Molecular recognition of a Sulfurovum HPt domain by a nanobody

The target is an HPt domain-containing protein from an unclassified Sulfurovum, and the sequence used may be just one domain of it. The binder is a nanobody.

Target sequence: MQKLIDETEAKAYVFLKEFGFEEDEIVPIVAKGKRDLETTLKNLEQMLSRPEAYSHDQADSILHALKGLLAQMGNKEKAEETEALREHPDRQKMLAWLERSRL

Starting nanobody sequence: EVQLVESGGGLVQAGGSLRLSCVASGIPLNDGLKAWYRQPPGNERDWVATILGGLLTYADSVKGRFTVSRDNAKNTLYLQMNSLEPEDTATYYCWDTEYDIWGQGTLVTVSS

Modelled complex:
């Protein structure tokens, strides 16, 4: 989770500058986005942690939220990866993606 | 299917006003980053204005003349354009960052 979170934070600062935001506006926007990303990633991890806890509809909802957060913070590549996971849903593929996104 | 449809363009005299609409379908308008762009004839697409949650930003060339607003009940984003100048002549587009999609555009022509 920390690798993806750090990458997205860095991208968000560059991305938001393109839309006329000043640094004092960007700081709180990025701080909120980072917290939301952390929470949403933890929710995905919990959903995937046990096969019996896995819900296809809930995983889809969490991945949709992740896509929105990542895109909004300027991490288009990762947002597209989450959308691809939704197109062909598979718990093991989602776990692999989440593991690649750590540290 | 996710679509954005711009409307409200037309011919207006310098000093006049227009309100553009961008109606979203297939998605609810949310607090995410949305933007207006414009493409003058024969030129590149330029950023005009952004809304992100309650925060609004504008290009220097339109500050004080243009205002972005949102009506969630109508799933519509607005661009109010006042004190129009001939250099505001362009096709205007709305854009949604989450879906990375554009509308078809609406033409605004400002005559002197």
């Amino acid at each position: 989770m920390q690798k993806l979170i750090d990458e997205t934070e860095a991208k968000a600062y560059v991305f938001l500058k393109e839309f006329g935001f000043e640094e004092d506006e960007i700081v709180p926007i990025v701080a909120k986005g980072k917290r939301d990303l952390e929470t949403t990633l933890k929710n995905l991890e919990q959903m995937l942690s046990r096969p019996e806890a896995y819900s296809h509809d809930q995983a889809d909802s969490i991945l949709h939220a992740l896509k929105g957060l990542l895109a909004q913070m300027g991490n288009k590549e990762k947002a597209e990866e989450t959308e691809a996971l939704r197109e062909h849903p598979d718990r093991q593929k989602m776990l692999a993606w989440l593991e690649r996104s750590r540290l | 299917e996710v679509q954005l449809v711009e409307s409200g363009g037309g011919l207006v005299q310098a000093g006049g006003s227009l309100r553009l609409s961008c109606v979203a379908s297939g998605i609810p308008l949310n607090d995410g980053l949305k933007a207006w762009y414009r493409q003058p004839p024969g030129n590149e697409r330029d950023w005009v204005a952004t809304i992100l949650g309650g925060l609004l930003t504008y290009a220097d060339s339109v500050k004080g003349r243009f205002t972005v607003s949102r009506d969630n009940a109508k799933n519509t984003l607005y661009l109010q354009m006042n004190s129009l100048e001939p250099e505001d002549t362009a096709t205007y587009y709305c854009w949604d960052t989450e879906y990375d999609i554009w509308g078809q555009g609406t033409l605004v022509t400002v005559s002197s």

The site is largely helical. On one side, the target's Phe19 leads into a loop bearing Gly20 and Phe21, with Ile29 nearby. On the other lie Gly68, Ala71, Gln72 and Lys76. The nanobody meets the first region mainly with CDR1 and CDR2, and the second mainly with CDR3. Residues are numbered sequentially along each chain, without an antibody numbering scheme.

All structures and outcomes here are computed predictions, and real binding may differ. Each design is made from the baseline, the best sequence so far, and compared with it. Every swap is in the nanobody.

The first design changes glycine 32 in CDR1 and threonine 57 in CDR2 to leucine, and is predicted to bind far less strongly than the baseline. Gly32 originally grazes the target's Gln72, while Thr57 hydrogen bonds to the backbone of the target's Phe19 and rests against Gly20 and Phe21. The variant has no reliable placement on the target. Leucine cannot make threonine's side-chain hydrogen bond and may crowd position 32, but the two effects cannot be separated.

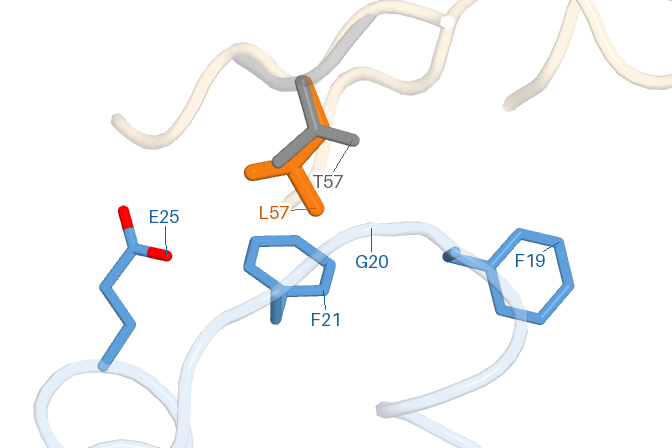
Threonine 57 to leucine, laid onto the earlier pose near the target's Phe19, Gly20 and Phe21, with the old side chain gray, the new one orange and target residues blue. Dashes in these pictures mark polar contacts in a single prediction; a bond that most other predictions lack is treated as absent in the text.

If leucine 33 in CDR1 becomes asparagine, the predicted result is a severe loss of binding. Leu33 packs against the target's Phe19, and with asparagine no dependable complex emerges. The two side chains are similar in size, so the likely difficulty is a polar amide set against a nonpolar ring.

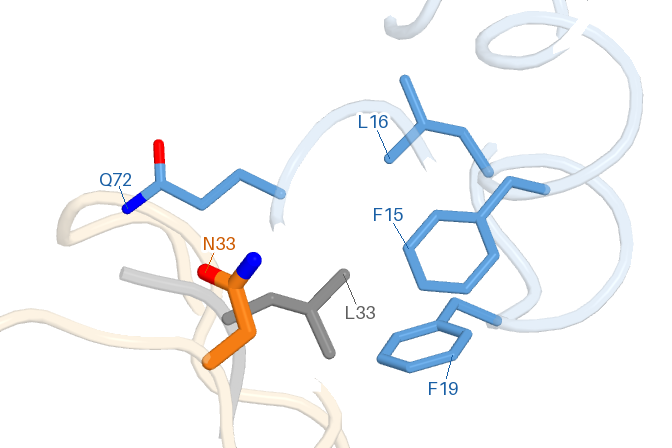
Leucine 33 to asparagine, with the target's Phe15, Leu16, Phe19 and Gln72.

After swapping asparagine 30 to glycine and glutamate 98 to phenylalanine, the modelled interface is more stable. Position 30, in CDR1, makes no lasting contact in either form. In CDR3, Glu98 lies against the target's Gly68, whereas Phe98 covers His64 and Lys67 as well. Glycine leaves room on a helix for a flat ring, which could explain the gain, although the swaps are not tested apart. Both enter the baseline.

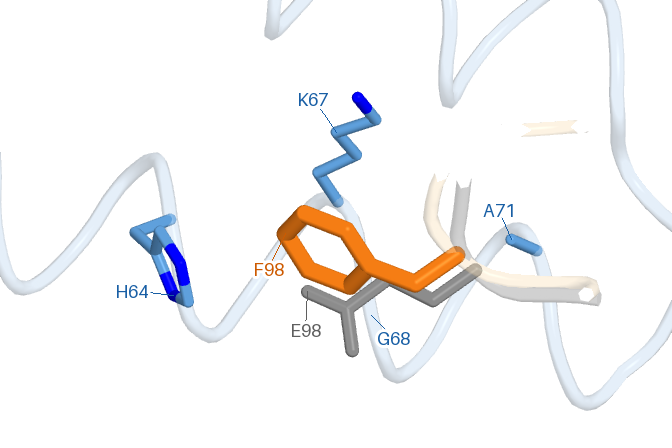
Glutamate 98 to phenylalanine, with the target's His64, Lys67, Gly68 and Ala71.

The design with threonine 57 changed to serine is expected to bind less strongly than the baseline. Serine keeps the hydrogen bond to the target's Phe19 backbone and the packing on Gly20 and Phe21, and even adds a bond to the Gly20 backbone. The contacts do not explain the loss, though threonine's methyl group may help fill space or steady the hydroxyl.

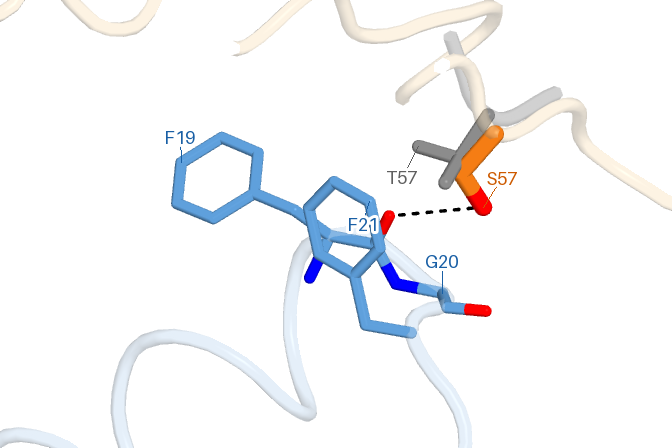
Threonine 57 to serine, with the target's Phe19, Gly20 and Phe21.

Changing aspartate 100 in CDR3 to glycine impairs predicted binding. Asp100 forms a salt bridge with the target's Lys76, though it also sits near the like charge of Glu80. Glycine has no steady contact, and a hydrogen bond gained between the nanobody's Thr50 and the target's Phe19 backbone does not make up the difference. The salt bridge seems to outweigh the repulsion, and glycine may also loosen the loop.

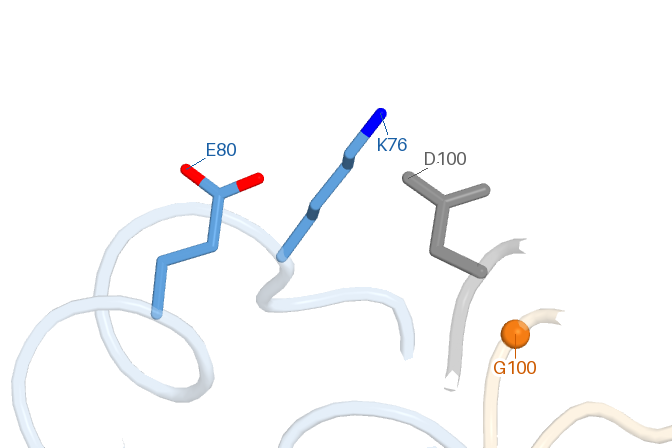
Aspartate 100 to glycine, with the target's Lys76 and Glu80.

With threonine 97 in CDR3 swapped to asparagine, the interface is predicted to be more stable. Both residues hydrogen bond to the backbone of the target's Ala71, and the visible gain lies elsewhere, as the nanobody's Leu33 now reaches the target's Phe15. The longer amide may keep the bond while letting the nanobody settle a little differently. Asn97 is carried forward.

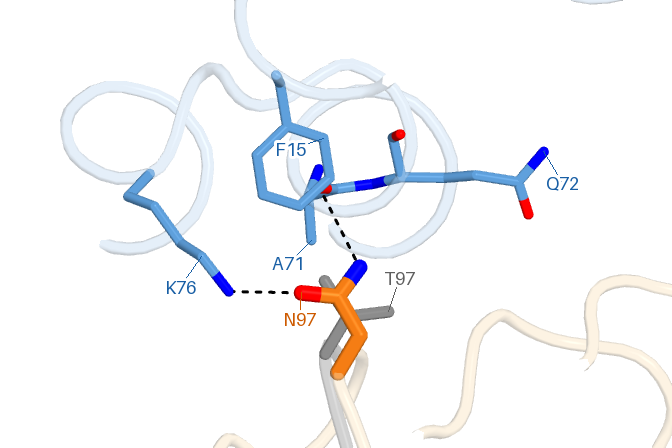
Threonine 97 to asparagine, with the target's Phe15, Ala71, Gln72 and Lys76.

A design changing glycine 32 to threonine has weaker computed binding than the baseline. Threonine, like glycine, only brushes the target's Gln72, and neighboring Leu33 loses its contact with the target's Phe15. Glycine may permit a backbone shape that positions residue 33 and that a branched side chain resists.

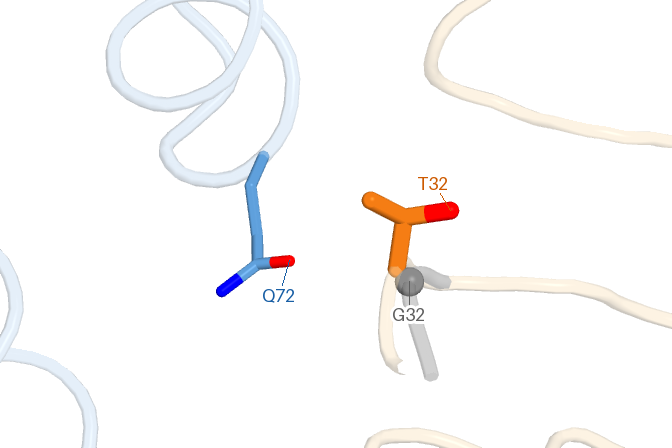
Glycine 32 to threonine, with the target's Gln72.

If glycine 32 becomes phenylalanine and threonine 50 in CDR2 becomes isoleucine, predicted binding is greatly impaired. In the baseline, Gly32 skims the target's Gln72 and Thr50 packs against Phe19 and Phe21. The variant finds no convincing binding position. Either added bulk could be responsible, although the result fits the earlier losses on replacing Gly32.

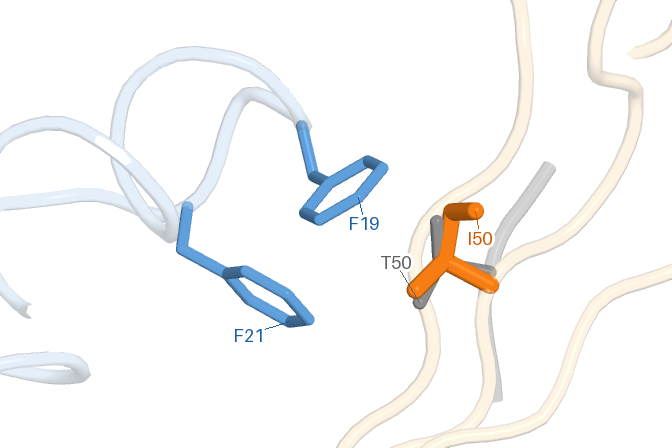
Threonine 50 to isoleucine, with the target's Phe19 and Phe21.

The modelled interface after swapping leucine 33 to phenylalanine is more stable. Leucine touches the target's Phe15 and Phe19, and the ring keeps these while extending to Leu16 and Gln72. The nanobody's Asn97 also gains packing against the target's Ala71 and a hydrogen bond to the Gln72 backbone. A larger nonpolar group apparently fills this hydrophobic patch more completely, and Phe33 joins the baseline.

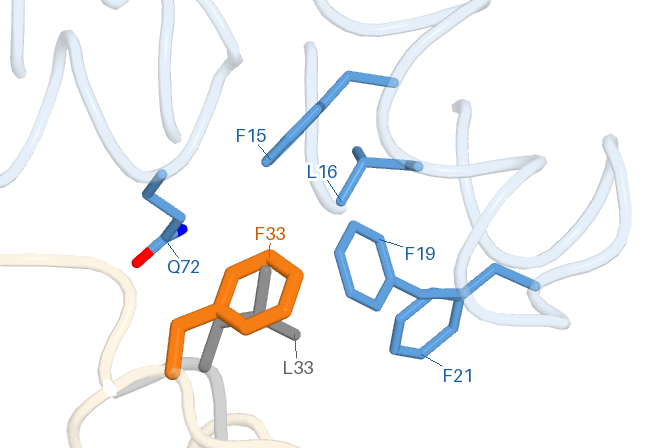
Leucine 33 to phenylalanine, with the target's Phe15, Leu16, Phe19, Phe21 and Gln72.

The design that takes asparagine 97 to serine is predicted to bind much less strongly. Asn97 hydrogen bonds to the backbone of the target's Ala71 and Gln72, whereas serine merely rests against Gln72. The nanobody's Ala35, Leu52 and Phe98 also lose touch with the target's Phe19, Gln72 and Lys67, respectively. Serine is probably too short to bridge the gap, and the loss of this anchor seems to spread across the interface.

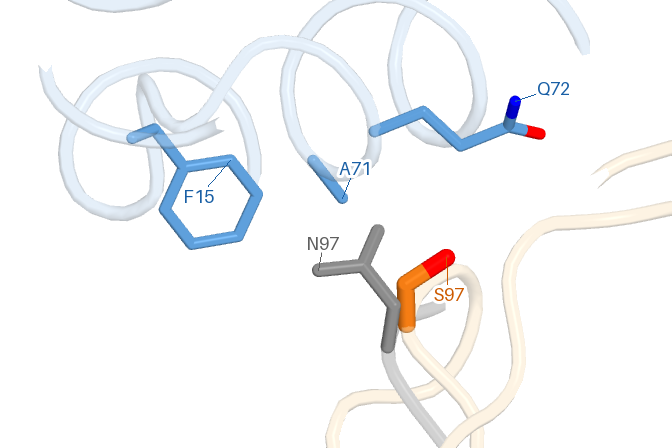
Asparagine 97 to serine, with the target's Phe15, Ala71 and Gln72.

Changing phenylalanine 33 to tyrosine brings a steep fall in predicted binding. The packing of Phe33 against the target's Phe15, Leu16, Phe19 and Gln72 gives way to a complex that cannot be modelled with confidence. Tyrosine adds only a hydroxyl, which suggests that the patch lacks either room or a hydrogen-bonding partner for it.

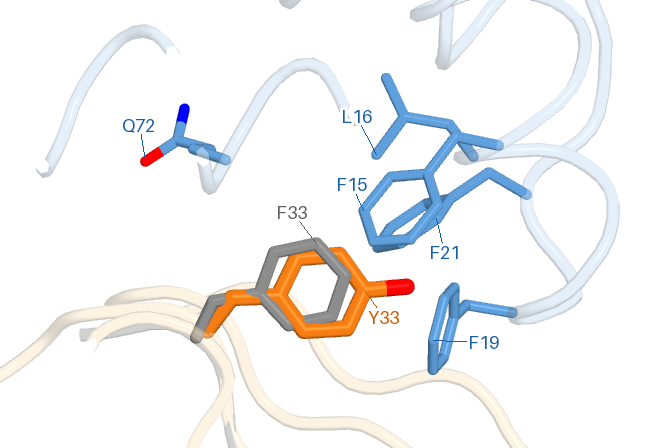
Phenylalanine 33 to tyrosine, laid onto the earlier pose, with the target's Phe15, Leu16, Phe19 and Gln72.

After swapping phenylalanine 33 to alanine and alanine 35 to serine, the interface is expected to be far less stable. Both original CDR1 residues pack against the target's Phe19, and the variant has no trustworthy pose. Alanine would leave the ring's space empty, while serine would bring a polar group to a nonpolar contact. The share of each is unknown.

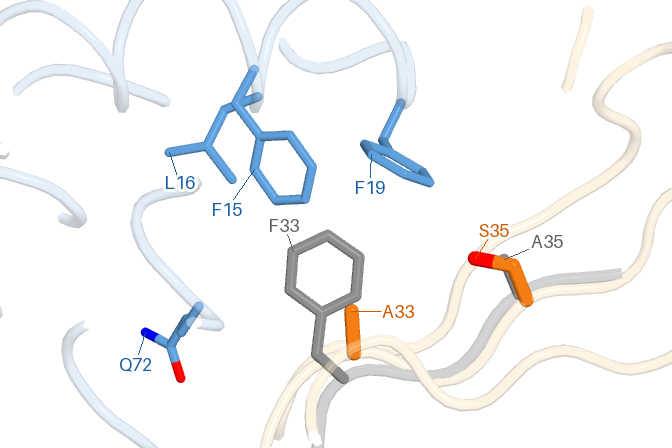
Phenylalanine 33 to alanine and alanine 35 to serine, laid onto the earlier pose, with the target's Phe15, Leu16, Phe19 and Gln72.

With asparagine 97 changed to arginine, computed binding is much weaker than in the baseline. No reliable arrangement replaces the one in which Asn97 bonds to the backbone of the target's Ala71 and Gln72. Arginine can donate hydrogen bonds, but it is probably too long here, and its charge may sit poorly near the target's Lys76.

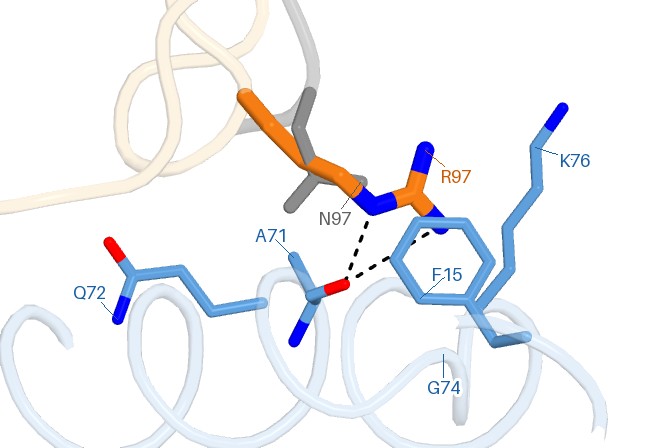
Asparagine 97 to arginine, with the target's Ala71, Gln72, Gly74 and Lys76.

If threonine 57 becomes serine in the present baseline, predicted binding is again impaired. Both residues hydrogen bond to the target's Phe19 backbone and lie against Gly20 and Phe21, so the contacts offer no explanation. The same result in two backgrounds strengthens the inference that threonine's branched shape matters.

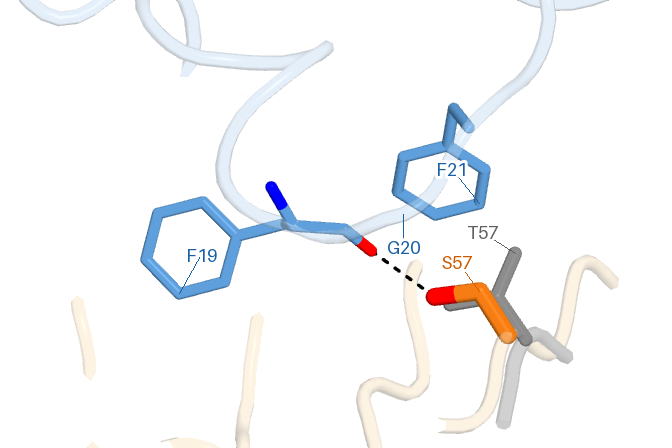
Threonine 57 to serine, with the target's Phe19, Gly20 and Phe21.

Swapping phenylalanine 98 to lysine leaves the modelled interface far less stable. Lysine hydrogen bonds to the target's His64 and still touches His64 and Gly68, but gives up the ring's packing on Lys67. The nanobody's Ala35 also parts from the target's Phe19. A flexible, positive chain near the target's Lys67 is plausibly a poor substitute for a broad ring, even with a new hydrogen bond.

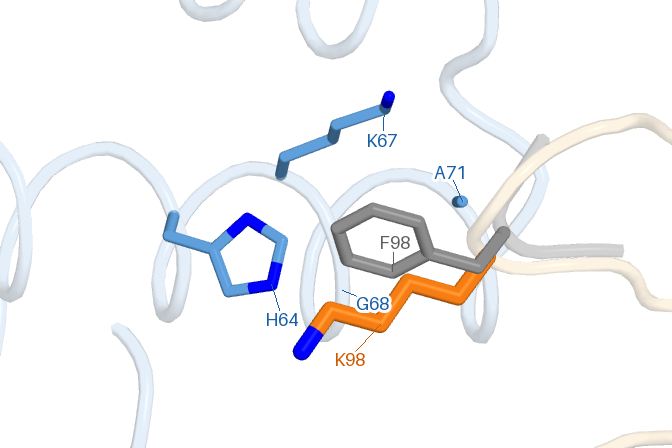
Phenylalanine 98 to lysine, with the target's His64, Lys67, Gly68 and Ala71.

The design changing tyrosine 99 in CDR3 to asparagine is predicted to bind about as strongly as the baseline. Tyrosine only grazes the target's His64 and Lys67, and asparagine only Lys67. This peripheral position seems to contribute little, and Tyr99 stays.

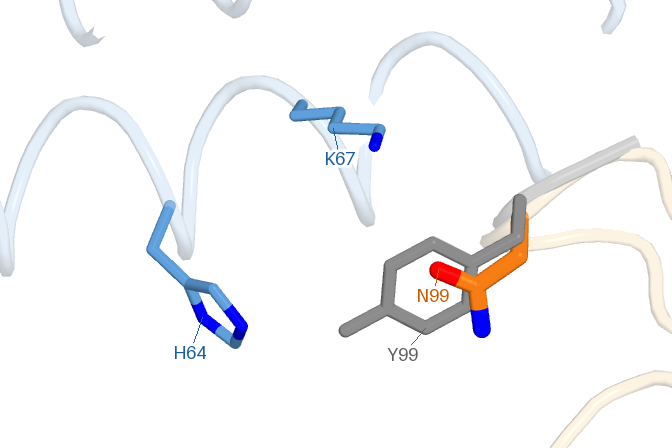
Tyrosine 99 to asparagine, with the target's His64 and Lys67.

If leucine 55 in CDR2 becomes tryptophan and phenylalanine 98 becomes leucine, expected binding drops sharply. Trp55 keeps leucine's contacts with the target's Phe21 and Ile29 and adds Glu25. Leu98 still reaches the target's His64 and Lys67 but leaves Gly68, and the nanobody's Ala35 loses the target's Phe19, as it does with Lys98. That resemblance points toward the missing ring, though the bulk of tryptophan may also be to blame.

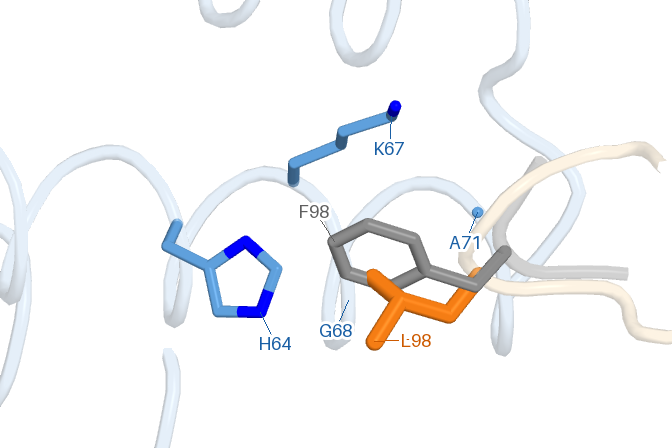
Phenylalanine 98 to leucine, with the target's His64, Lys67, Gly68 and Ala71.

After swapping lysine 34 in CDR1 to histidine, the predicted interface is more stable. Neither residue makes steady contact with the target, so the contacts leave the gain unexplained. The position lies between the nanobody's Phe33 and Ala35 and might influence how they are presented. His34 enters the baseline.

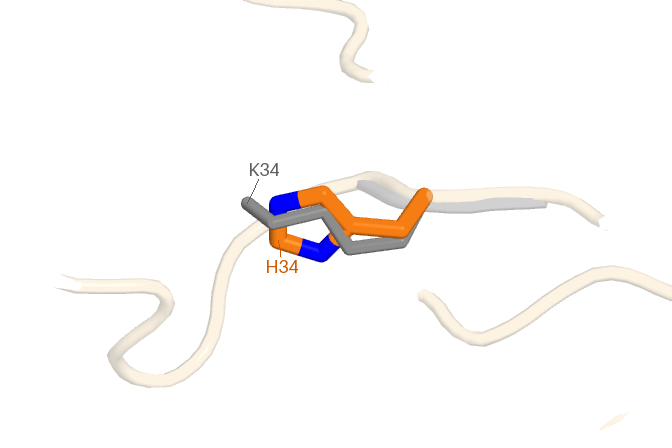
Lysine 34 to histidine, with no target residue close enough to be drawn.

A design changing phenylalanine 33 to tyrosine and leucine 52 in CDR2 to valine is predicted to bind far less strongly. In the baseline, Phe33 occupies the patch around the target's Phe19, and Leu52 packs against Phe21 and Gln72. The variant has no settled placement. Tyrosine alone has a similar effect, so the smaller valine evidently does not rescue it, and its own effect remains unknown.

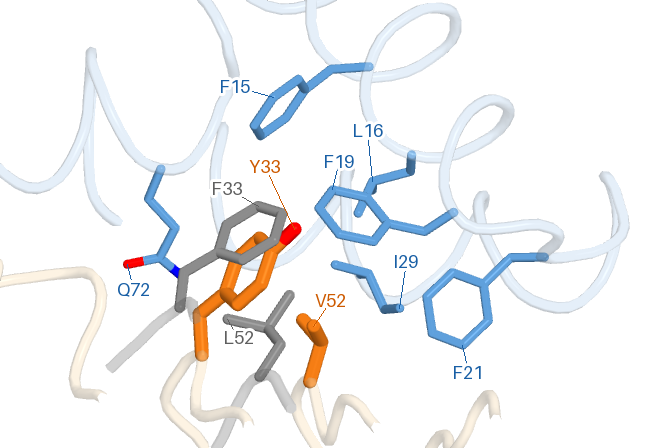
Phenylalanine 33 to tyrosine and leucine 52 to valine, with the target's Phe15, Leu16, Phe19, Phe21, Ile29 and Gln72.

The best design overall carries Gly30, Phe33, His34, Asn97 and Phe98. Its interface is modelled with confidence, and its predicted binding is far better than that of the starting nanobody.

Final nanobody sequence: EVQLVESGGGLVQAGGSLRLSCVASGIPLGDGFHAWYRQPPGNERDWVATILGGLLTYADSVKGRFTVSRDNAKNTLYLQMNSLEPEDTATYYCWDNFYDIWGQGTLVTVSS

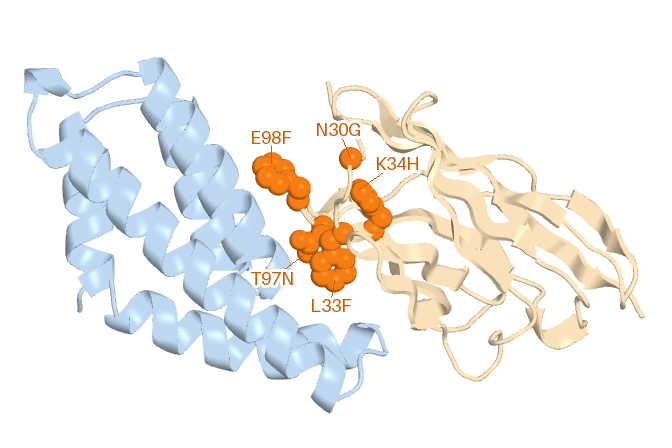
The whole final complex, with the target pale blue, the nanobody pale orange and the side chains that differ from the start as orange spheres.

The predictions favor a binder that encloses the target's Phe19 in a close, largely nonpolar fit. Phenylalanine at nanobody position 33 serves best, reaching the target's Phe15, Leu16 and Gln72 too, while Ala35, Trp47 and Trp95 complete the enclosure. Leu52 and Leu55 cover the target's Phe21, with Leu55 extending to Ile29. Thr50 and Thr57 combine packing with hydrogen bonds to the Phe19 backbone, and threonine is preferred to serine at 57.

In CDR3, the predictions favor an amide of asparagine's length at 97 for the backbone of the target's Ala71 and Gln72, an aromatic ring at 98 across His64, Lys67 and Gly68, and an acid at 100 to pair with Lys76. Position 99 appears more tolerant. Away from the main contacts, glycine at 32 and histidine at 34 are favored, perhaps for shaping CDR1. The choices to avoid are polar groups at 33, even tyrosine's hydroxyl, added bulk at 32, serine or arginine at 97, lysine at 98, and removal of the acid at 100.